# Designing a nanobody against TusB

The target is the sulfurtransferase complex subunit TusB from Simiduia: MTTLHIVSKSLANADVQIALVTAQKKDAIVLIGDAVYALFDKSTIETKAKIFALSPDLNARGLDISTDTIQTIVELVDYAGFVKLTESHHPIVSWY

The starting binder is a nanobody (VHH): EVQLVESGGGLVQAGGSLRLSCVASGITLSEFGMAWYRQPPGNERDWVATIGYIGPYYADSVKGRFTVSRDNAKNTLYLQMNSLEPEDTATYYCWDRYDDIWGQGTLVTVSS

Modelled complex:
Amino acid sequence: MTTLHIVSKSLANADVQIALVTAQKKDAIVLIGDAVYALFDKSTIETKAKIFALSPDLNARGLDISTDTIQTIVELVDYAGFVKLTESHHPIVSWY
Amino acid sequence: EVQLVESGGGLVQAGGSLRLSCVASGITLSEFGMAWYRQPPGNERDWVATIGYIGPYYADSVKGRFTVSRDNAKNTLYLQMNSLEPEDTATYYCWDRYDDIWGQGTLVTVSS
Repeated sequence: MTTLHIVSKSLANADVQIALVTAQKKDAIVLIGDAVYALFDKSTIETKAKIFALSPDLNARGLDISTDTIQTIVELVDYAGFVKLTESHHPIVSWY
Repeated sequence: EVQLVESGGGLVQAGGSLRLSCVASGITLSEFGMAWYRQPPGNERDWVATIGYIGPYYADSVKGRFTVSRDNAKNTLYLQMNSLEPEDTATYYCWDRYDDIWGQGTLVTVSS
């Protein structure tokens, strides 16, 4: 089983932190909505899982993620990549 | 067996060009992020370039000189390296981030 965690609330929240620390290496976490701000506060991102972020949500917030540091911790996806994540993982758990 | 194999490294004079190849076998080249990293002698691996659903993206040190691309028909990732400098000397690795698979590397030496 490879779980996809869809996170739209702050990564500082205890529920989200539990998801991060319990996630396995084969799991994926996709940051959407306001959760994309976490890329600019790396202290909240400690996980074994692969981290993705939805590029349209970053663009909507005017956030620049082209820096070396961000490119090494997260992979950007568009809506097509987001759909592919939902097809490639089961179960899907949302954190809103 | 699933593996990534880099090739195309070698000795080149400063200002020269090389094209590196990374051929995936036993697995289809991932549509998610594929990356090039390099490890200069005695140093840590540094990120070079990424291509995936979004991108490509490049490290500041290689922007305008290096180009990452892929050929799905050949199941191959490429790194075109132009205007090479001695500081580009390193072992170059390809990485399938999604599957967490690294190649064994190909050595590039740039002489002054």

The site combines the target's strand residues K50 to F52 and E75 to V77, helix residues including Q71, G81, K84 and L85, and loop residues K25, D78 and H89. The nanobody meets it with all three complementarity-determining regions (CDRs) and framework residue W47. Numbering runs sequentially along each chain and follows no antibody scheme.

Nothing here has been measured: every structure and every change in binding is a computed prediction. Each variant is made from, and compared with, the best design so far, called the incumbent. Edits are always to the binder.

## 1. F32->M

Predicted binding is much weaker with F32->M. In the incumbent, this CDR1 phenylalanine rests against the target's F52, K84 and L85, a surface formed by a ring, the hydrocarbon stem of a lysine and a branched chain. With methionine, the nanobody cannot be placed reliably. Methionine is also hydrophobic, but its flexible chain probably substitutes poorly for a flat ring.

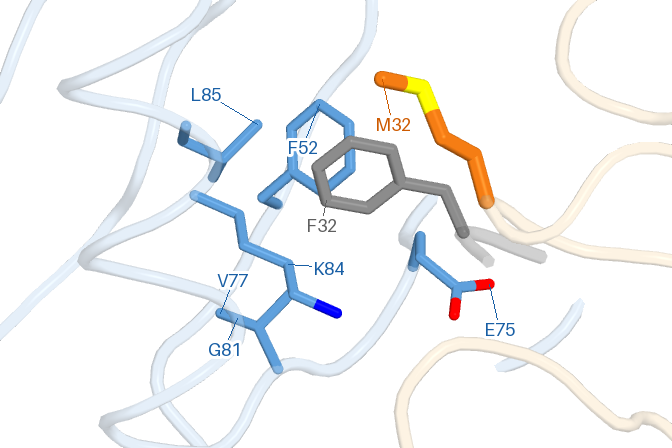
F32->M near target residues F52, K84 and L85, with the old side chain gray, the new one orange and the target's residues blue. In every panel, a dashed line is a polar contact in that particular model; the description keeps to bonds found in a majority of the models.

## 2. Y53->R

Y53->R leaves computed binding about level. The CDR2 tyrosine lies against the target's A80, G81 and K84. Arginine keeps the first two, gives up K84 and forms a salt bridge with target D78. Elsewhere, binder E31 reaches K84, and binder Y98 switches its hydrogen bond from target H89 to S88. The gains and losses appear to cancel, and the starting design remains the incumbent.

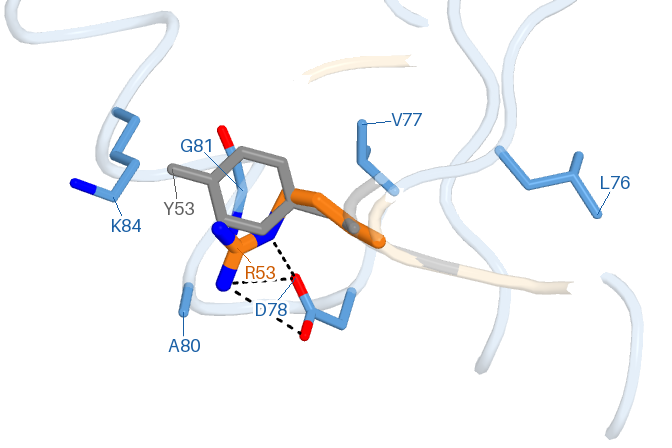
Y53->R beside target residues D78, A80, G81 and K84.

## 3. R97->G

R97->G makes a poorer predicted binder. The CDR3 arginine donates hydrogen bonds to the backbone of target I73 and V74 and leans on V74. Glycine has no side chain to do either and only grazes target K50, which binder Y98 no longer contacts. Losing the long polar side chain probably explains the result, though glycine may also loosen the loop.

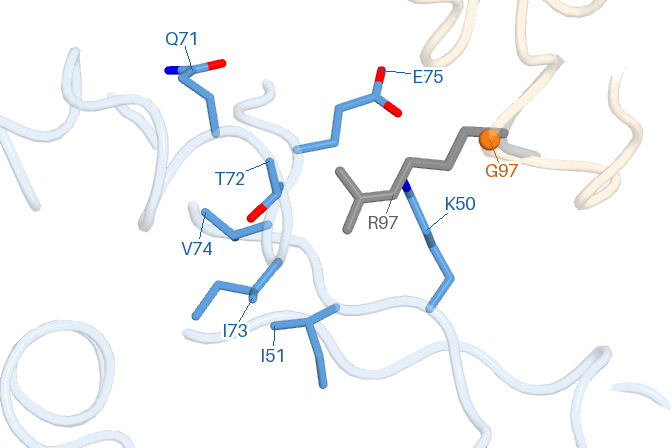
R97->G with target residues K50, I73, V74 and E75.

## 4. F32->L/Y57->F

Computed binding goes down with F32->L/Y57->F. Leucine merely brushes the target's E75, V77, G81, K84 and L85, and the contact with F52 disappears. In CDR2, F57 keeps all the tyrosine's partners, target I65, S66, Q71 and L76. The contacts suggest that position 32 is responsible, but this pair alone cannot establish it.

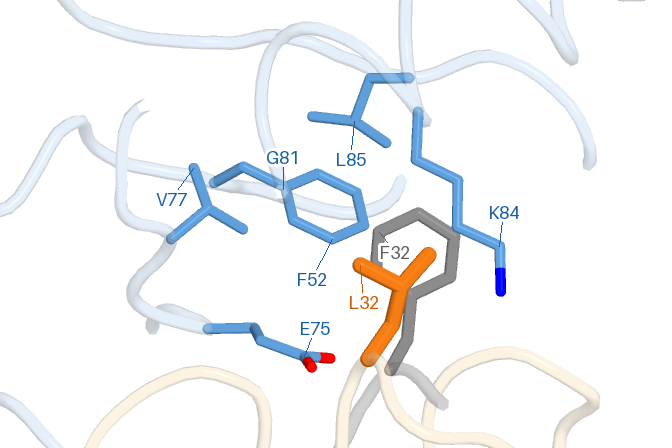
F32->L among target residues F52, V77, K84 and L85.

## 5. G33->P

With G33->P, predicted binding is far weaker. The backbone of this CDR1 glycine forms a hydrogen bond to target E75, whereas the proline variant yields no dependable complex. Proline lacks an amide hydrogen and restricts the backbone, so it could either break that bond or displace the neighboring F32 of the binder.

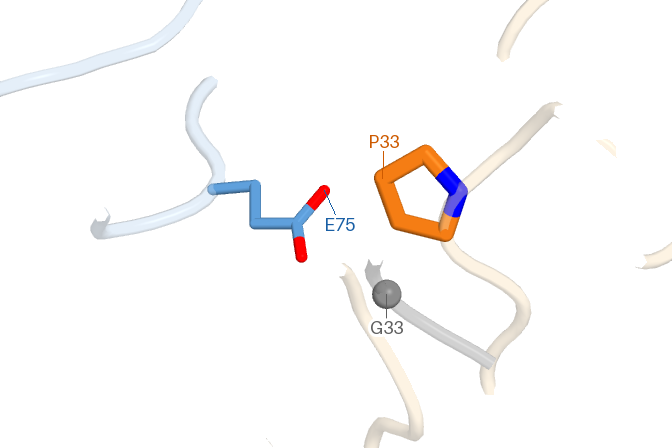
G33->P next to target residue E75.

## 6. F32->Y

The F32->Y variant is a poorer predicted binder. Although the edit adds only a hydroxyl, the nanobody settles in a different position. Y32 leaves the target's F52, K84 and L85 and just skims K25. Binder G33 loses its hydrogen bond to E75, and binder Y53 moves from target A80 to K50 and F52. One reading is that the original patch has no room or polar partner for the hydroxyl.

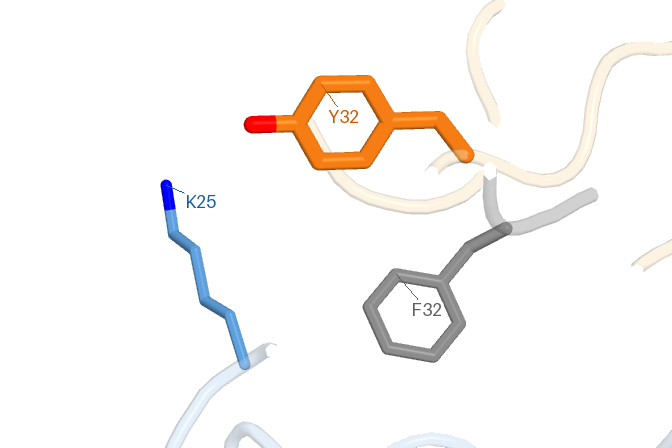
F32->Y near target residue K25, with the old binder laid onto the new pose.

## 7. F32->L

Computed binding goes down sharply with F32->L alone. The ring's contacts with target F52, K84 and L85 give way to no trustworthy arrangement at all. Leucine, shorter and branched, probably cannot cover the same surface. This edit is therefore damaging by itself, although the contacts do not explain why variant 4, which also contains it, suffers less.

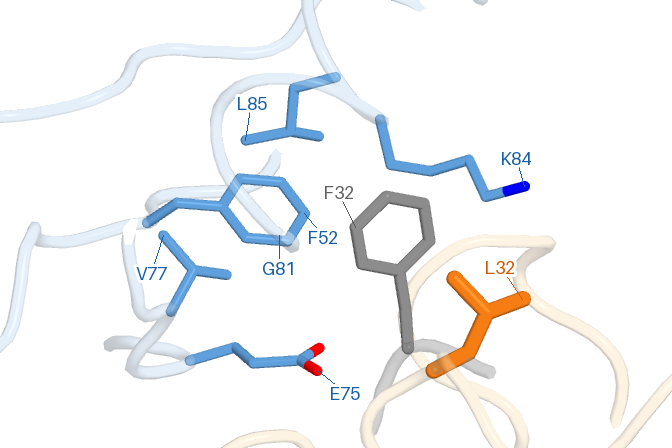
F32->L shown with target residues F52, K84 and L85.

## 8. I54->Y

Predicted binding is weaker after I54->Y. The CDR2 isoleucine sits against the target's S55, L76, V77 and D78. Tyrosine retains the first three but loses D78, and binder W47 parts from target T72. The larger side chain gains no partners, which suggests that its bulk disturbs the fit.

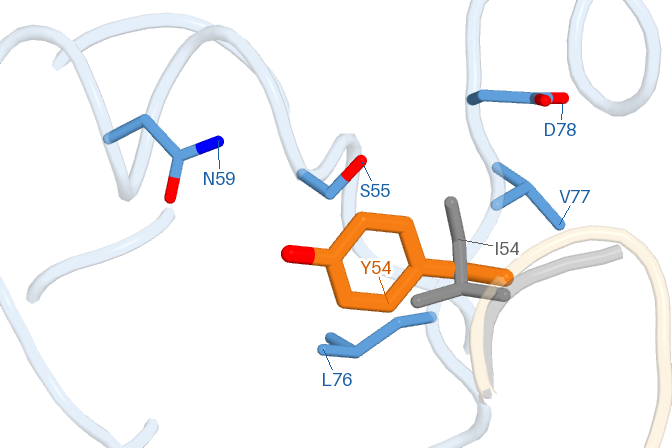
I54->Y against target residues S55, L76, V77 and D78.

## 9. F32->Y/Y57->I

Together, F32->Y/Y57->I give a poorer predicted binder. Y32 makes only glancing contact with the target's F52, E75, L85 and S88, while I57 keeps S66 and Q71 but loses the hydrophobic I65 and L76. Binder Y37 gains a hydrogen bond to target T72, but binder Y98 loses its bond to H89, and binder D46 approaches the like-charged target D68. Since F32->Y is already unfavorable alone, the effect of I57 remains uncertain.

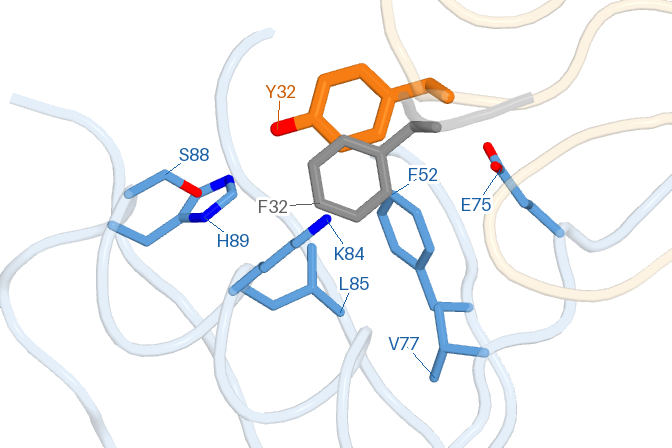
F32->Y near target residues F52, E75, L85 and S88.

## 10. Y98->D

Y98->D makes predicted binding much weaker. This CDR3 tyrosine does two jobs, lying against the target's K50, F52 and H89 and forming a hydrogen bond with H89. With aspartate, no credible binding mode emerges. An acid might seem to suit the nearby lysine, but it probably cannot replace the ring's broad surface, and charge is costly to bury.

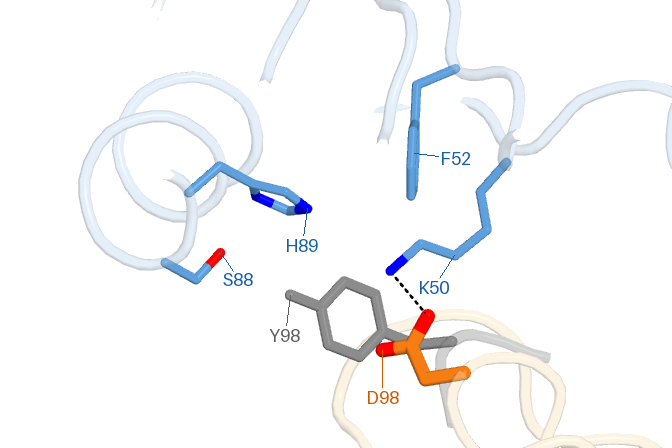
Y98->D with target residues K50, F52 and H89.

## 11. G33->I/Y57->H

Computed binding goes down steeply for G33->I/Y57->H. The incumbent uses the backbone of G33 to hold target E75, and Y57 to cover target I65, S66, Q71 and L76. The variant has no reliable placement in which to check either interaction. Branched isoleucine may strain CDR1, and the smaller, polar histidine may cover its patch poorly, but the two effects cannot be separated.

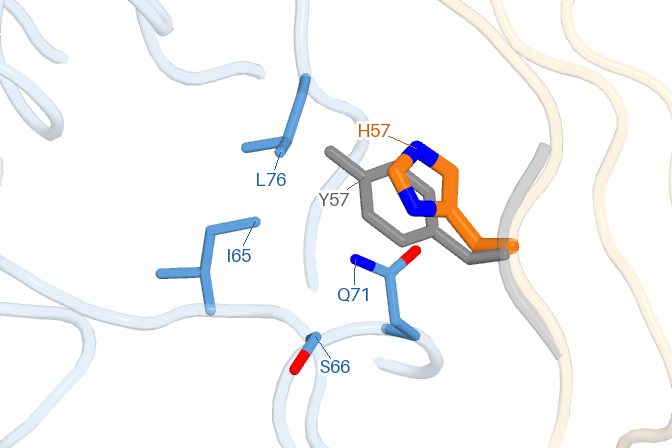
Y57->H near target residues I65, S66, Q71 and L76, with the variant laid onto the earlier design's pose.

## 12. I54->V

Predicted binding is stronger with I54->V. Valine, one carbon smaller, lets go of target S55 while keeping L76, V77 and D78. Taken with the result for tyrosine, this suggests a tight space where a compact hydrophobic side chain fits best, even with fewer neighbors. The variant becomes the incumbent, and V54 is carried forward.

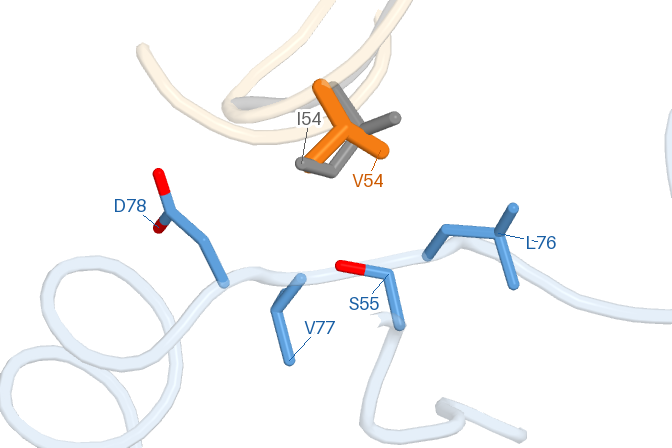
I54->V beside target residues S55, L76, V77 and D78.

## 13. Y57->M

Computed binding is essentially unchanged by Y57->M. Methionine preserves the contacts with target I65, Q71 and L76 and drops S66. Binder Y37 and W47 gain hydrogen bonds to target T72 and D68, respectively, but binder R97 loses its bond to the V74 backbone, and binder D46 nears the like-charged D68. Position 57 apparently accepts a long hydrophobic chain in place of a ring. The incumbent keeps Y57.

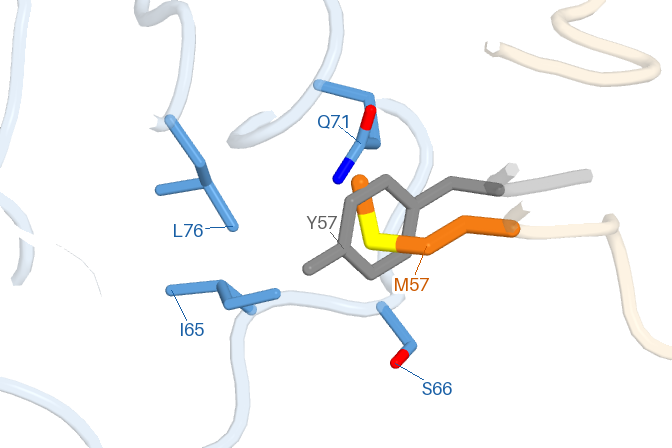
Y57->M among target residues I65, S66, Q71 and L76.

## 14. G33->N/Y57->W

G33->N/Y57->W produces a better predicted binder. Asparagine preserves the backbone hydrogen bond to target E75 and also rests against that residue. Tryptophan keeps target L76 and exchanges I65, S66 and Q71 for I70, placing its broad ring against two hydrophobic side chains.

The surroundings adjust too. Binder W47 leaves target D68 and T72, and both it and binder T50 form hydrogen bonds to Q71. Binder R97 trades a bond to the Q71 backbone for a salt bridge with E75. Better packing and these polar links plausibly contribute, but neither edit is tested alone, so the credit belongs to the pair. Both join V54 in the new incumbent.

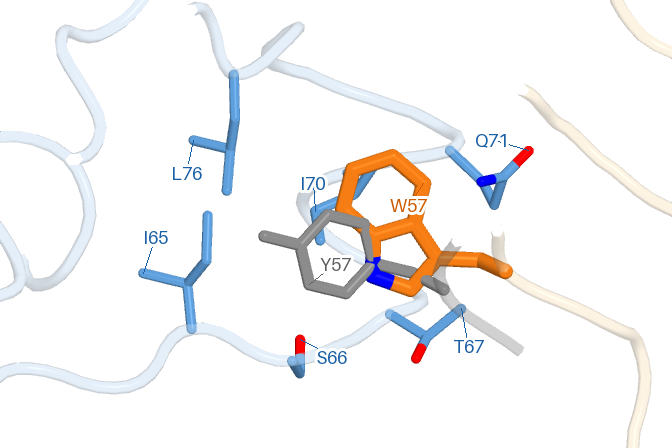
Y57->W with target residues I65, S66, I70, Q71 and L76.

## 15. F32->Y/Y98->F

The F32->Y/Y98->F variant is a far poorer predicted binder. In the incumbent, F32 contacts the target's F52, E75, V77, K84 and L85, while Y98 lies against F52 and H89 and forms hydrogen bonds to H89 and, through a backbone link, K50. The variant cannot be positioned with any certainty. It adds a hydroxyl where one has already been unfavorable and removes another that probably bonds to H89, so the cost of Y98->F alone is unknown.

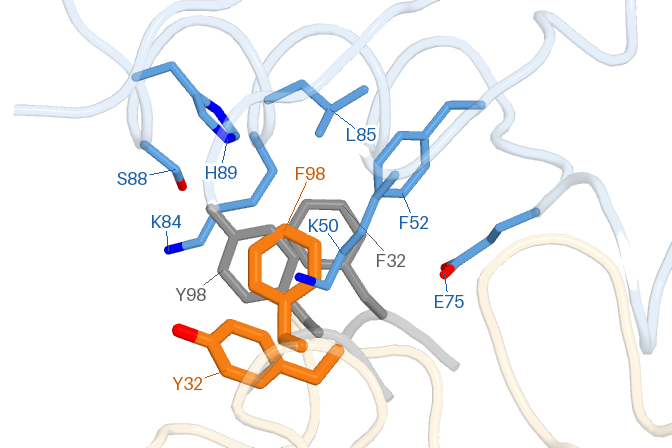
Y98->F and F32->Y near target residues K50, F52, L85 and H89, with the variant laid onto the earlier design's pose.

## 16. Y53->Q

With Y53->Q, computed binding goes down a long way. The incumbent's tyrosine spans the target's D78, A80, G81 and K84, whereas glutamine reaches only V77 and G81. Binder V54 also loses D78, and binder W47 and T50 both lose their hydrogen bonds to Q71. Glutamine offers neither tyrosine's broad face nor the reach and charge of arginine, tolerated in the starting design, which may explain why the surrounding interface loosens.

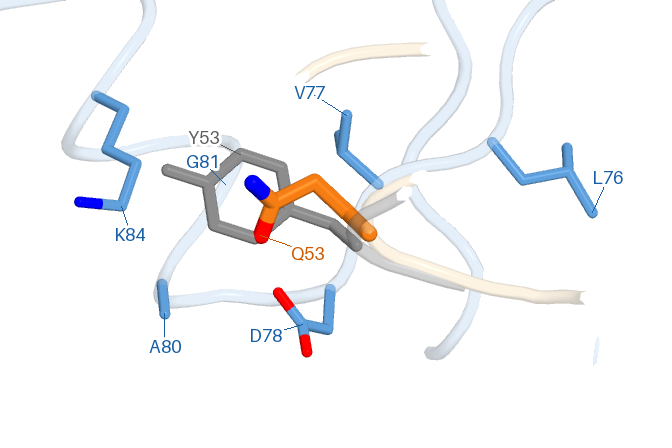
Y53->Q against target residues V77, D78, A80, G81 and K84.

## 17. F32->L/Y53->F

Predicted binding is much weaker for F32->L/Y53->F. L32 makes no lasting contact with the target. F53 keeps target G81 and K84, trades D78 and A80 for V77, and gains a backbone hydrogen bond to E75. Binder R97 loses its salt bridge with E75, and binder Y98 its hydrogen bond to H89. Because F32->L is severely damaging by itself, this says little about the hydroxyl of Y53.

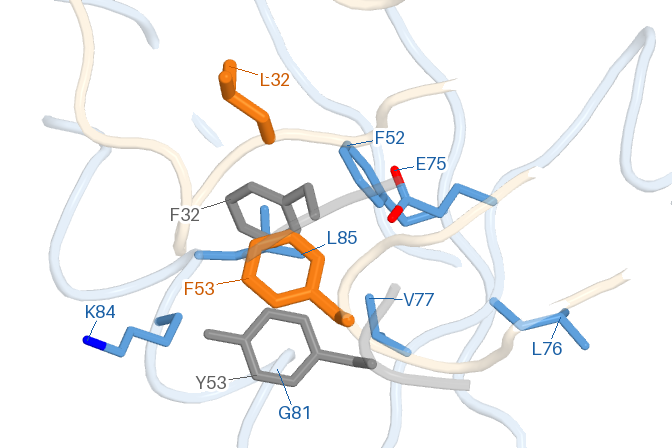
Y53->F and F32->L with target residues F52, E75, V77, G81 and K84.

## The resulting design

The best design is variant 14, which carries G33->N/I54->V/Y57->W. It is a far better predicted binder than the starting nanobody, and its interface is modelled with confidence.

Its sequence is: EVQLVESGGGLVQAGGSLRLSCVASGITLSEFNMAWYRQPPGNERDWVATIGYVGPWYADSVKGRFTVSRDNAKNTLYLQMNSLEPEDTATYYCWDRYDDIWGQGTLVTVSS

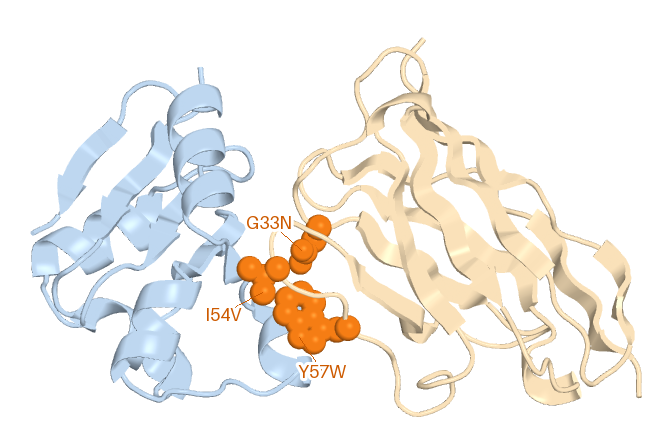
The whole final complex, with the target pale blue, the binder pale orange and the side chains that differ from the start shown as orange spheres.

## What TusB wants from a binder

The predictions favor two aromatic residues around the target's F52. Binder position 32 calls for phenylalanine, which also covers target V77, K84 and L85; methionine, leucine and tyrosine all weaken predicted binding. Position 98 is well served by tyrosine, which adds a hydrogen bond to target H89, and poorly served by aspartate.

In CDR2, the predictions favor a broad or long side chain at position 53, over target D78, A80 and G81: tyrosine or perhaps arginine, but not glutamine. Position 54 prefers compact valine against target L76 and V77 and does worse with bulky tyrosine. Position 57 accepts large hydrophobic residues near L76, with tryptophan favored in combination with N33.

Polar contacts complete the modelled interface. The target's E75 takes a backbone hydrogen bond from binder position 33 and a salt bridge from R97, so proline at 33 and glycine at 97 are best avoided. Binder W47 and T50 bond to target Q71, and binder D100 pairs with target K25, although no variant tests those three binder positions directly.